# Substitutions in a minibinder against a bacterial effector-binding protein

The target was a transcription activator and effector-binding protein from the Terrabacteria group, or possibly one domain of it. Its binding site combined aromatic side chains on helices and strands with methionine-bearing loops and several acidic residues.

Target sequence: MSTEPKIETRPAQPYAAIPVKAPMREWGRVNALVPEVYGRLGRRRIVPAGPLFYRYRVIGGMDVPFELEVGVPVPEPIEPDGRIIPGSIPPGRYATLTHHGHPDGLFDAITALQEWGTAQGITWDIRREGGTEIWGGRFEFYLTDPAVEPDMTKWSIELAYRLQDA

Starting 76-residue binder: FYLPVKSTEGLLRMVLMLVRRALRQGNKDYQRLLREAVRVFREALAENFPDLSPEETEELVDELKEEVEEIFRRFR

The two are predicted to dock like this:
């Protein structure tokens, strides 16, 4: 179901995204941002330079809202529009793993990547404030376009987690 | 997590991931962690699947409890 984890170096990449803070029970609000991002960029005639992503900024625990951005890479930095903000994928080393199949399996893939990182002696790009993790680069790239492929068992999702600089 | 909250299986797996995270961070209060996981799961089911019967909800909660306790057994 998933590829072997690997480490690769990635360049900086500008993006456009909508930030959101939501607990697990309100995740419909997060998913609803996907068409909002595409709609706003389409009206500005901005063509994505890569797949939809979710970028996690803050993960604090079971009953704590996630802080994340829903967005797409863009060819050049963009101006904000009240909802869309500009951002950049930070350059550096990433541990990556691609999950093939139904997205319900993504959570096992996340666990597998993090356990693999521990076994490899990897230090993630995280600042910790108590039980809260502030991630420098934690991405889910939706390689399969949901609007084109309704059969979720055919989806591919790439996890990309930034390593701390040496 | 684009689609997991659109299915009860996705919600269950998301809670299990958060339980594993709490254990990795050193949470040793297993009983409180179980109670918190159940509460969060029930709240997510009620918000996202309001048409579930009470019987269906308890079946899903029982499944979560079994999975969480299996995670506890394998941790250490």
């Amino acid at each position: 179901m998933s590829t072997e984890p690997k480490i690769e170096t990635r360049p900086a990449q500008p993006y456009a995204a909508i930030p959101v803070k939501a607990p697990m029970r309100e995740w419909g609000r997060v998913n609803a941002l996907v068409p909002e991002v595409y709609g706003r960029l389409g009206r500005r005639r901005i063509v994505p330079a890569g797949p939809l992503f979710y970028r996690y900024r803050v993960i604090g625990g079971m009953d704590v809202p996630f802080e994340l951005e829903v967005g797409v890479p863009v060819p050049e930095p963009i101006e904000p529009d009240g909802r869309i903000i500009p951002g950049s994928i930070p350059p550096g080393r990433y541990a990556t793993l691609t999950h093939h199949g139904h997205p319900d399996g993504l959570f096992d893939a996340i666990t597998a990547l993090q356990e693999w990182g521990t076994a490899q002696g990897i230090t993630w790009d995280i600042r910790r404030e108590g039980g809260t993790e502030i991630w420098g680069g934690r991405f889910e790239f939706y390689l399969t376009d949901p609007a084109v492929e309704p059969d979720m068992t055919k989806w591919s999702i790439e996890l990309a987690y930034r390593l701390q600089d040496a | 997590f684009y689609l997991p909250v659109k299915s009860t299986e996705g919600l269950l797996r998301m809670v299990l991931m958060l339980v594993r995270r709490a254990l990795r961070q050193g949470n040793k209060d297993y009983q409180r962690l179980l109670r918190e996981a159940v509460r969060v799961f029930r709240e997510a089911l009620a918000e996202n699947f309001p048409d579930l019967s009470p019987e269906e909800t308890e079946e899903l909660v029982d499944e979560l409890k079994e999975e969480v306790e299996e995670i506890f057994r394998r941790f250490r």

The binder's N-terminal loop lay among target Trp27, Tyr56, Phe107 and Tyr142. Its first helix crossed target Met24, Phe66 and Ile59, and its second met target Arg25, Met62 and Asp63. Below, residues not marked as the target's belong to the binder, and the parent is the best design so far. All structures were modelled, and binding effects were computed from them rather than measured.

## 1. Positions 9, 18, 44 and 47

This variant had aspartate in place of Glu9 and Glu47, alanine in place of Leu18 and valine in place of Ala44. What these substitutions did was greatly reduce predicted binding. In the second helix, Val44 added contact with target Met62 and Asp47 formed a salt bridge with target Arg25. In the first, however, Ala18 lost leucine's packing against target Met62 and Phe66, which may have outweighed those gains.

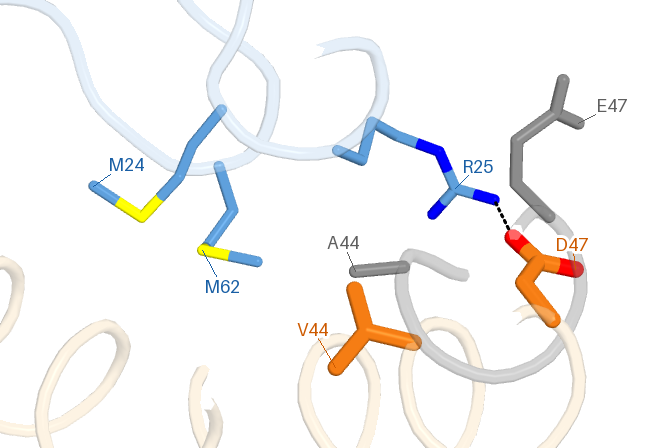
Valine in place of Ala44 and aspartate in place of Glu47 (old side chains gray, new orange), with target Met24, Arg25 and Met62 (blue). These views use one predicted model apiece and draw its polar contacts as dashes; the text follows the consensus of the predictions, so the two can differ.

## 2. Positions 3, 17 and 21

With valine in place of Leu3 and phenylalanine in place of Met17 and Arg21, the binder was predicted to bind better. On the first helix, Phe17 kept target Phe107 and exchanged target Ile110 for Ile59 and Phe66. Phe21 gave up arginine's hydrogen bonds and salt bridge but lay across target Ile59, Gly60 and Gly61. Glycines leave backbone accessible to a flat ring, so broader packing may have offset Val3's lost contact with target Met152 and Trp155. This variant became the parent.

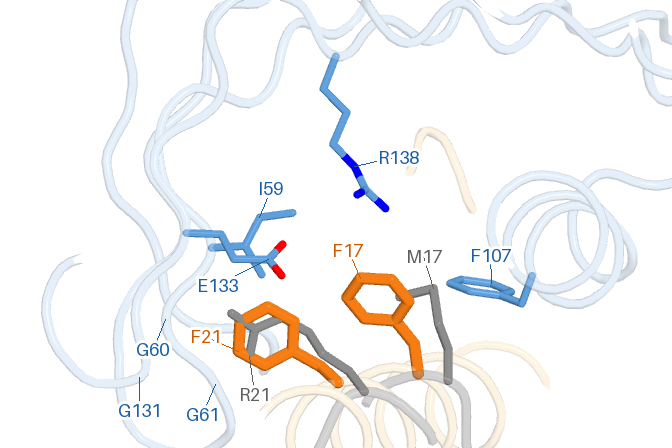
Phenylalanine in place of Arg21 and Met17, with target Ile59, Gly60, Gly61 and Phe107.

## 3. Positions 2, 11 and 40

With the parent as the baseline, isoleucine in place of Tyr2 and tyrosine in place of Leu11 and Val40 sharply lowered predicted affinity. Ile2 retained target Tyr142 and Trp155 but lost target Val34 and Pro146, while Tyr11 lost target Met24. New hydrogen bonds from Tyr40 to the target backbone apparently did not compensate.

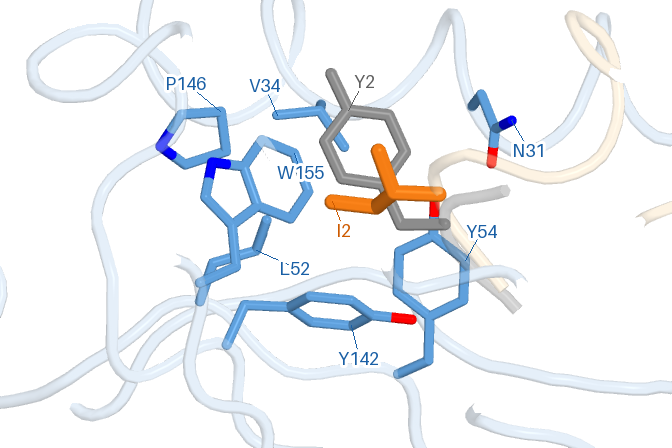
Isoleucine in place of Tyr2, with target Val34, Tyr142, Pro146 and Trp155.

## 4. Positions 1, 2, 37 and 48

Put simply, valine in place of Phe1, Tyr2 and Ala37, with aspartate in place of Asn48, made modelled binding far weaker. The binder could not be placed reliably, so its new contacts were unknown. Removing both N-terminal rings from the target's aromatic surface was a plausible cause.

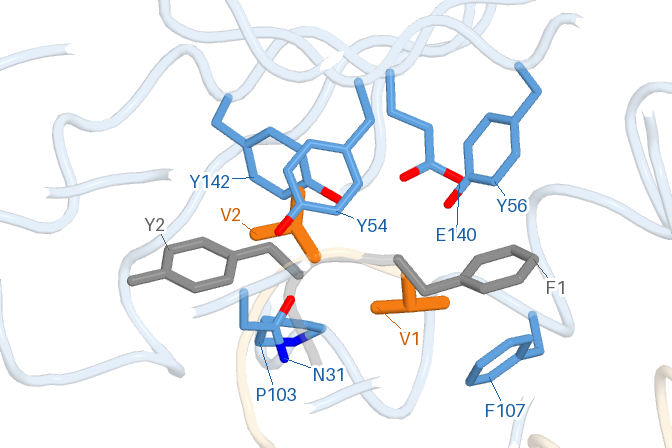
Valine in place of Phe1 and Tyr2, with target Tyr56, Phe107 and Tyr142.

## 5. Positions 9, 14, 39 and 47

This variant had aspartate in place of Glu9 and Glu47 and lysine in place of Met14 and Arg39. Their effect was to reduce predicted binding greatly, leaving the binder's position uncertain. Met14 had rested against target Met24, Trp27 and Phe107, a nonpolar setting that would probably accommodate a charge poorly.

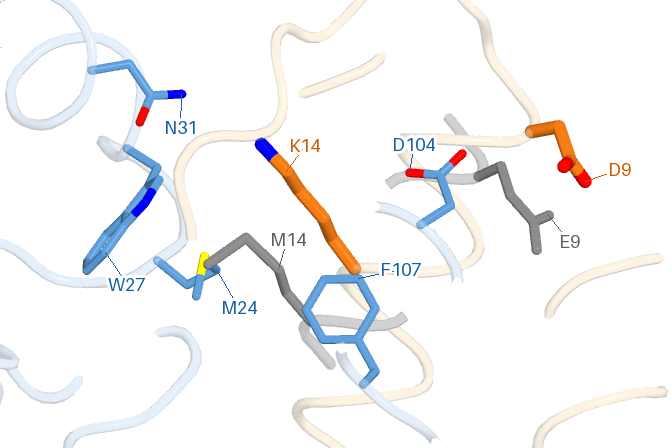
Lysine in place of Met14 and aspartate in place of Glu9, with target Met24, Trp27, Asp104 and Phe107.

## 6. Positions 1, 2 and 47

With tyrosine in place of Phe1, threonine in place of Tyr2 and serine in place of Glu47, the binder was expected to bind worse. Tyr1 lost phenylalanine's packing and its backbone hydrogen bonds to target Trp27, Tyr56 and Glu140, perhaps because the pocket could not accept a hydroxyl. The smaller Thr2 no longer reached target Val34, Pro146 or Trp155.

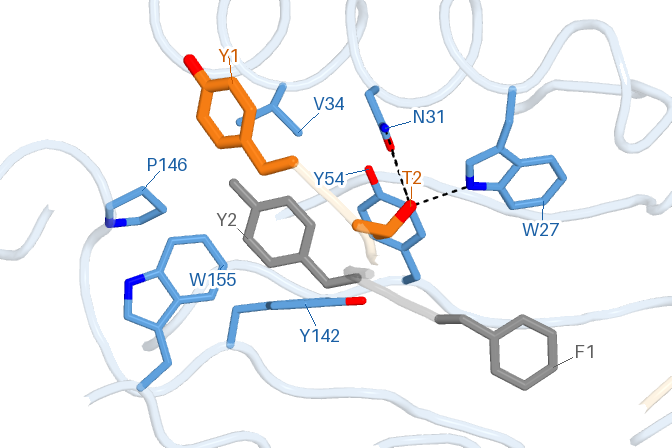
Tyrosine in place of Phe1 and threonine in place of Tyr2, with the old binder overlaid on the new pose near target Trp27, Asn31 and Tyr142.

## 7. Positions 1, 11, 17 and 39

Relative to the parent, leucine in place of Phe1 and Phe17, asparagine in place of Leu11 and tyrosine in place of Arg39 greatly lowered computed affinity. Leu1 stopped packing against target Trp27, Tyr56 and Phe66, and Leu17 lost target Ile59 and Phe66, suggesting that rings filled this region better. Tyr39 also forfeited the salt bridge to target Asp63.

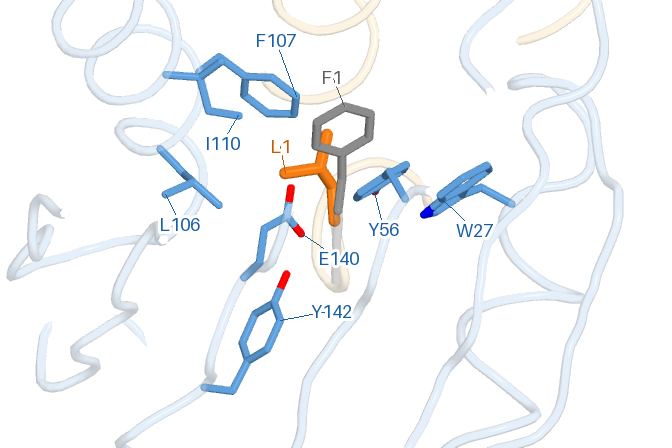
Leucine in place of Phe1, with target Trp27, Tyr56, Leu106 and Phe107.

## 8. Positions 3, 13 and 18

In short, isoleucine in place of Val3, alanine in place of Arg13 and valine in place of Leu18 made predicted binding much weaker. Ala13 lost target Asp104, and packing thinned at Leu11, Phe17 and Phe21. Yet Val18 kept leucine's partners and Ile3 gained contacts, so the size of the decline was not readily explained.

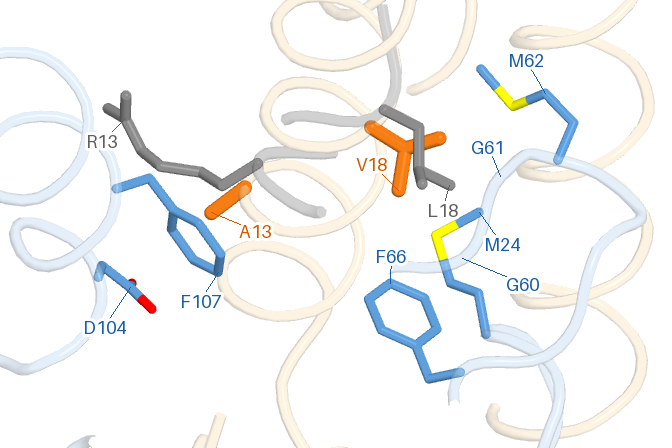
Valine in place of Leu18 and alanine in place of Arg13, with target Met62, Phe66, Asp104 and Phe107.

## 9. Positions 2, 20, 21 and 43

This variant carried glycine in place of Tyr2, methionine in place of Arg20 and serine in place of Phe21 and Glu43. What they did was sharply reduce modelled binding. Gly2 made only backbone hydrogen bonds, and Ser21 lost the surface around target Ile59. The missing rings were the likelier cause, since positions 20 and 43 only grazed the target before and after.

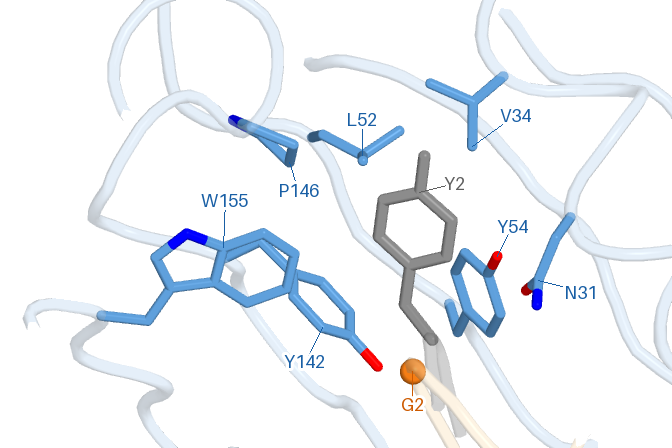
Glycine in place of Tyr2, with target Asn31, Tyr142 and Trp155.

## 10. Positions 4, 5 and 10

With tyrosine in place of Pro4 and Val5 and arginine in place of Gly10, the binder was predicted to bind worse. Arg10 gained a salt bridge to target Asp104, but neither tyrosine engaged the target steadily, and Val5's packing against target Trp27 and Gly28 disappeared. Removing proline may also have loosened the loop.

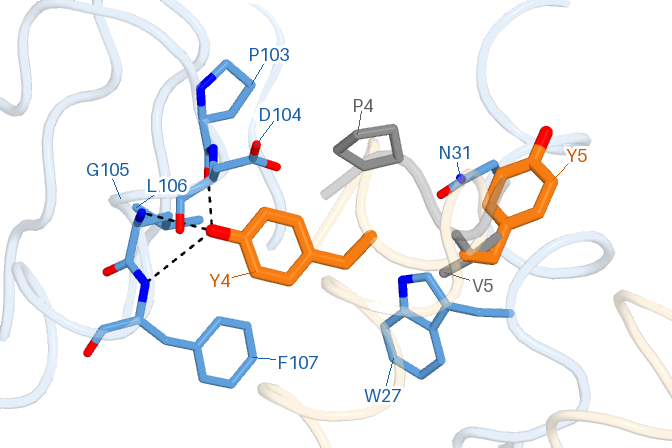
Tyrosine in place of Pro4 and Val5, with the old binder overlaid on the new pose near target Trp27, Asp104 and Phe107.

## 11. Positions 9, 39 and 40

Against the parent, glutamine in place of Glu9 and Arg39 and leucine in place of Val40 kept predicted affinity near baseline. On the second helix, Gln39 lost the salt bridge to target Asp63, while Leu40 added contact with target Met24. These changes may have cancelled, or each mattered little. The parent was retained.

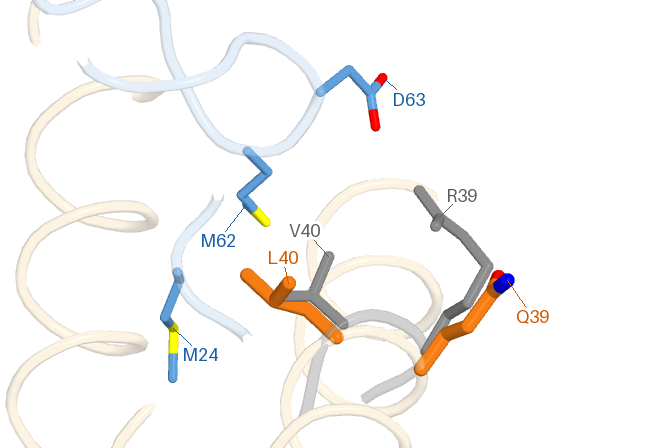
Leucine in place of Val40 and glutamine in place of Arg39, with target Met24, Met62 and Asp63.

## 12. Positions 11, 13, 15 and 73

Put simply, phenylalanine in place of Leu11, lysine in place of Arg13, threonine in place of Val15 and glutamate in place of Arg73 made modelled binding tighter. Phe11 kept target Met24 and also reached target Trp27, a plausibly favorable aromatic pairing. Lys13 retained target Phe107, and Thr15 retained target Met24. On the third helix, Glu73 made no lasting contact, but neighboring Arg74 gained a salt bridge to target Glu115. No single contribution was isolated, and all four substitutions passed into the new parent.

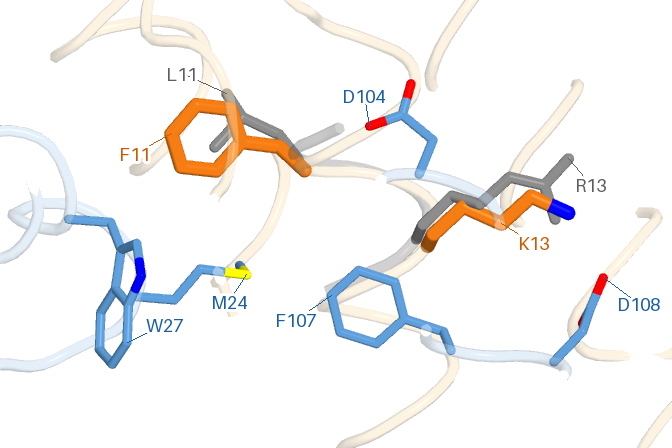
Lysine in place of Arg13 and phenylalanine in place of Leu11, with target Met24, Trp27 and Phe107.

## 13. Positions 1, 7 and 14

This variant had glutamate in place of Phe1, arginine in place of Ser7 and aspartate in place of Met14. Their effect was to reduce predicted binding greatly. Glu1 lost the ring's packing and approached the like-charged target Asp104, while Asp14 lost target Trp27 and Phe107. Placing acids at these nonpolar positions probably cost more than Arg7's new salt bridge to target Asp104 returned.

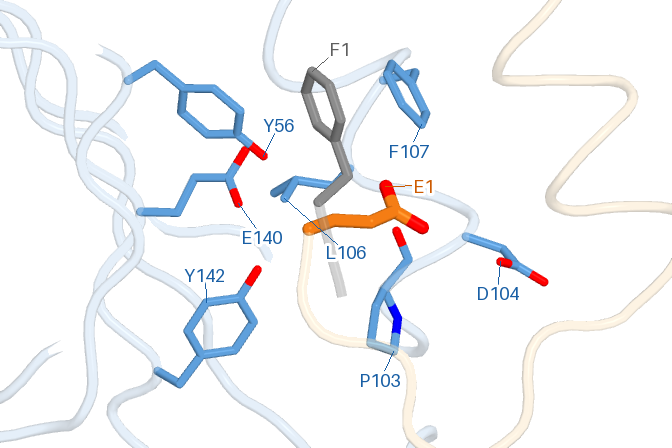
Glutamate in place of Phe1, with target Tyr56, Asp104 and Phe107.

## 14. Positions 1, 11, 41 and 74

With leucine in place of Phe1, valine in place of Phe11, proline in place of Phe41 and lysine in place of Arg74, the binder was expected to bind far worse. Leu1 preserved the backbone hydrogen bonds but lost much of the aromatic packing. Val11 only brushed target Met24, and Lys74 lacked the salt bridge to target Glu115. Proline may also have disturbed the second helix.

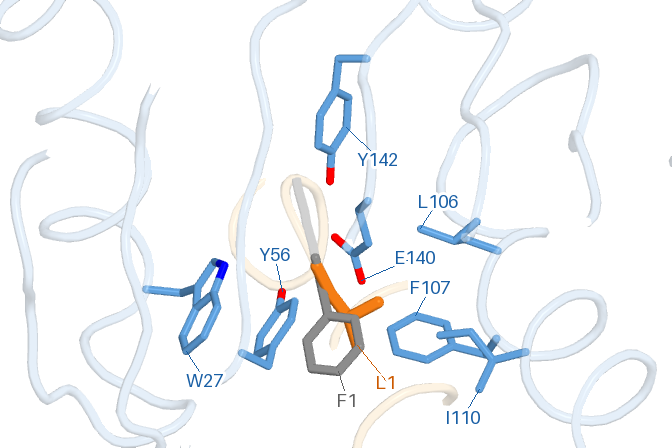
Leucine in place of Phe1, with target Trp27, Tyr56, Phe107 and Glu140.

## 15. Positions 9, 13, 21 and 44

With the parent as the baseline, tryptophan in place of Glu9, histidine in place of Lys13, serine in place of Phe21 and glutamate in place of Ala44 lowered computed affinity. Positions 9, 13 and 44 kept their partners, whereas Ser21 scarcely reached target Ile59 and Gly60. The missing ring was a likely contributor, although Phe11 and Thr15 also lost target Met24.

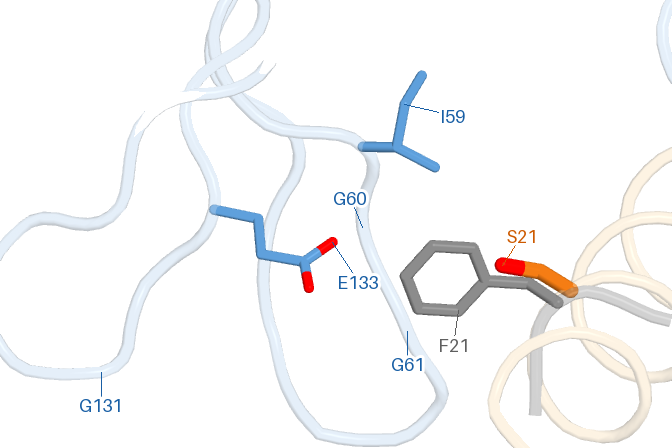
Serine in place of Phe21, with target Ile59, Gly60, Gly61 and Glu133.

## Final design and target preferences

Variant 12 was the best design, with far better predicted binding than the start. It combined Val3, Phe17 and Phe21 from variant 2 with Phe11, Lys13, Thr15 and Glu73.

Final sequence: FYVPVKSTEGFLKMTLFLVRFALRQGNKDYQRLLREAVRVFREALAENFPDLSPEETEELVDELKEEVEEIFERFR

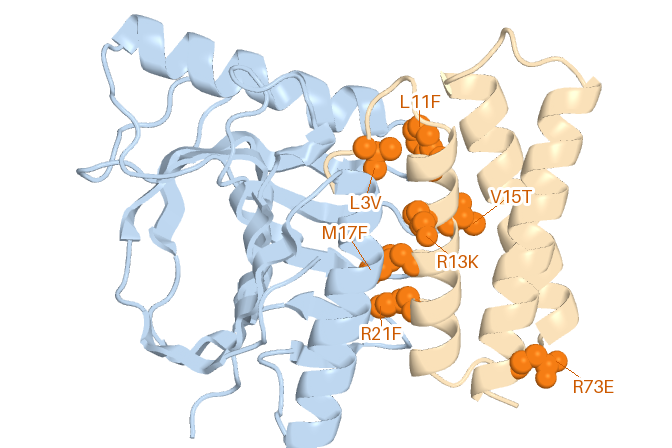
The final complex, with the target pale blue, the binder pale orange and side chains differing from the start as orange spheres.

Because substitutions always came in groups, preferences at individual positions remained inferences. The predictions favored an aromatic N-terminus, with Phe1 among target Trp27, Tyr56, Phe66 and Phe107, and Tyr2 against target Tyr142, Pro146 and Trp155. Along the first helix, they favored a bulky nonpolar face: Phe11 and Met14 by target Met24 and Trp27, Phe17 and Leu18 by target Phe66, and Phe21 over target Ile59 to Gly61.

Peripheral salt bridges appeared secondary: Arg39 was replaced in one variant without evident cost, and new charge pairs did not rescue variants that lost packing. The predictions argued against replacing Phe1, even with leucine or tyrosine, against shrinking positions 2, 11, 17, 18 or 21, and against charge at positions 1 or 14.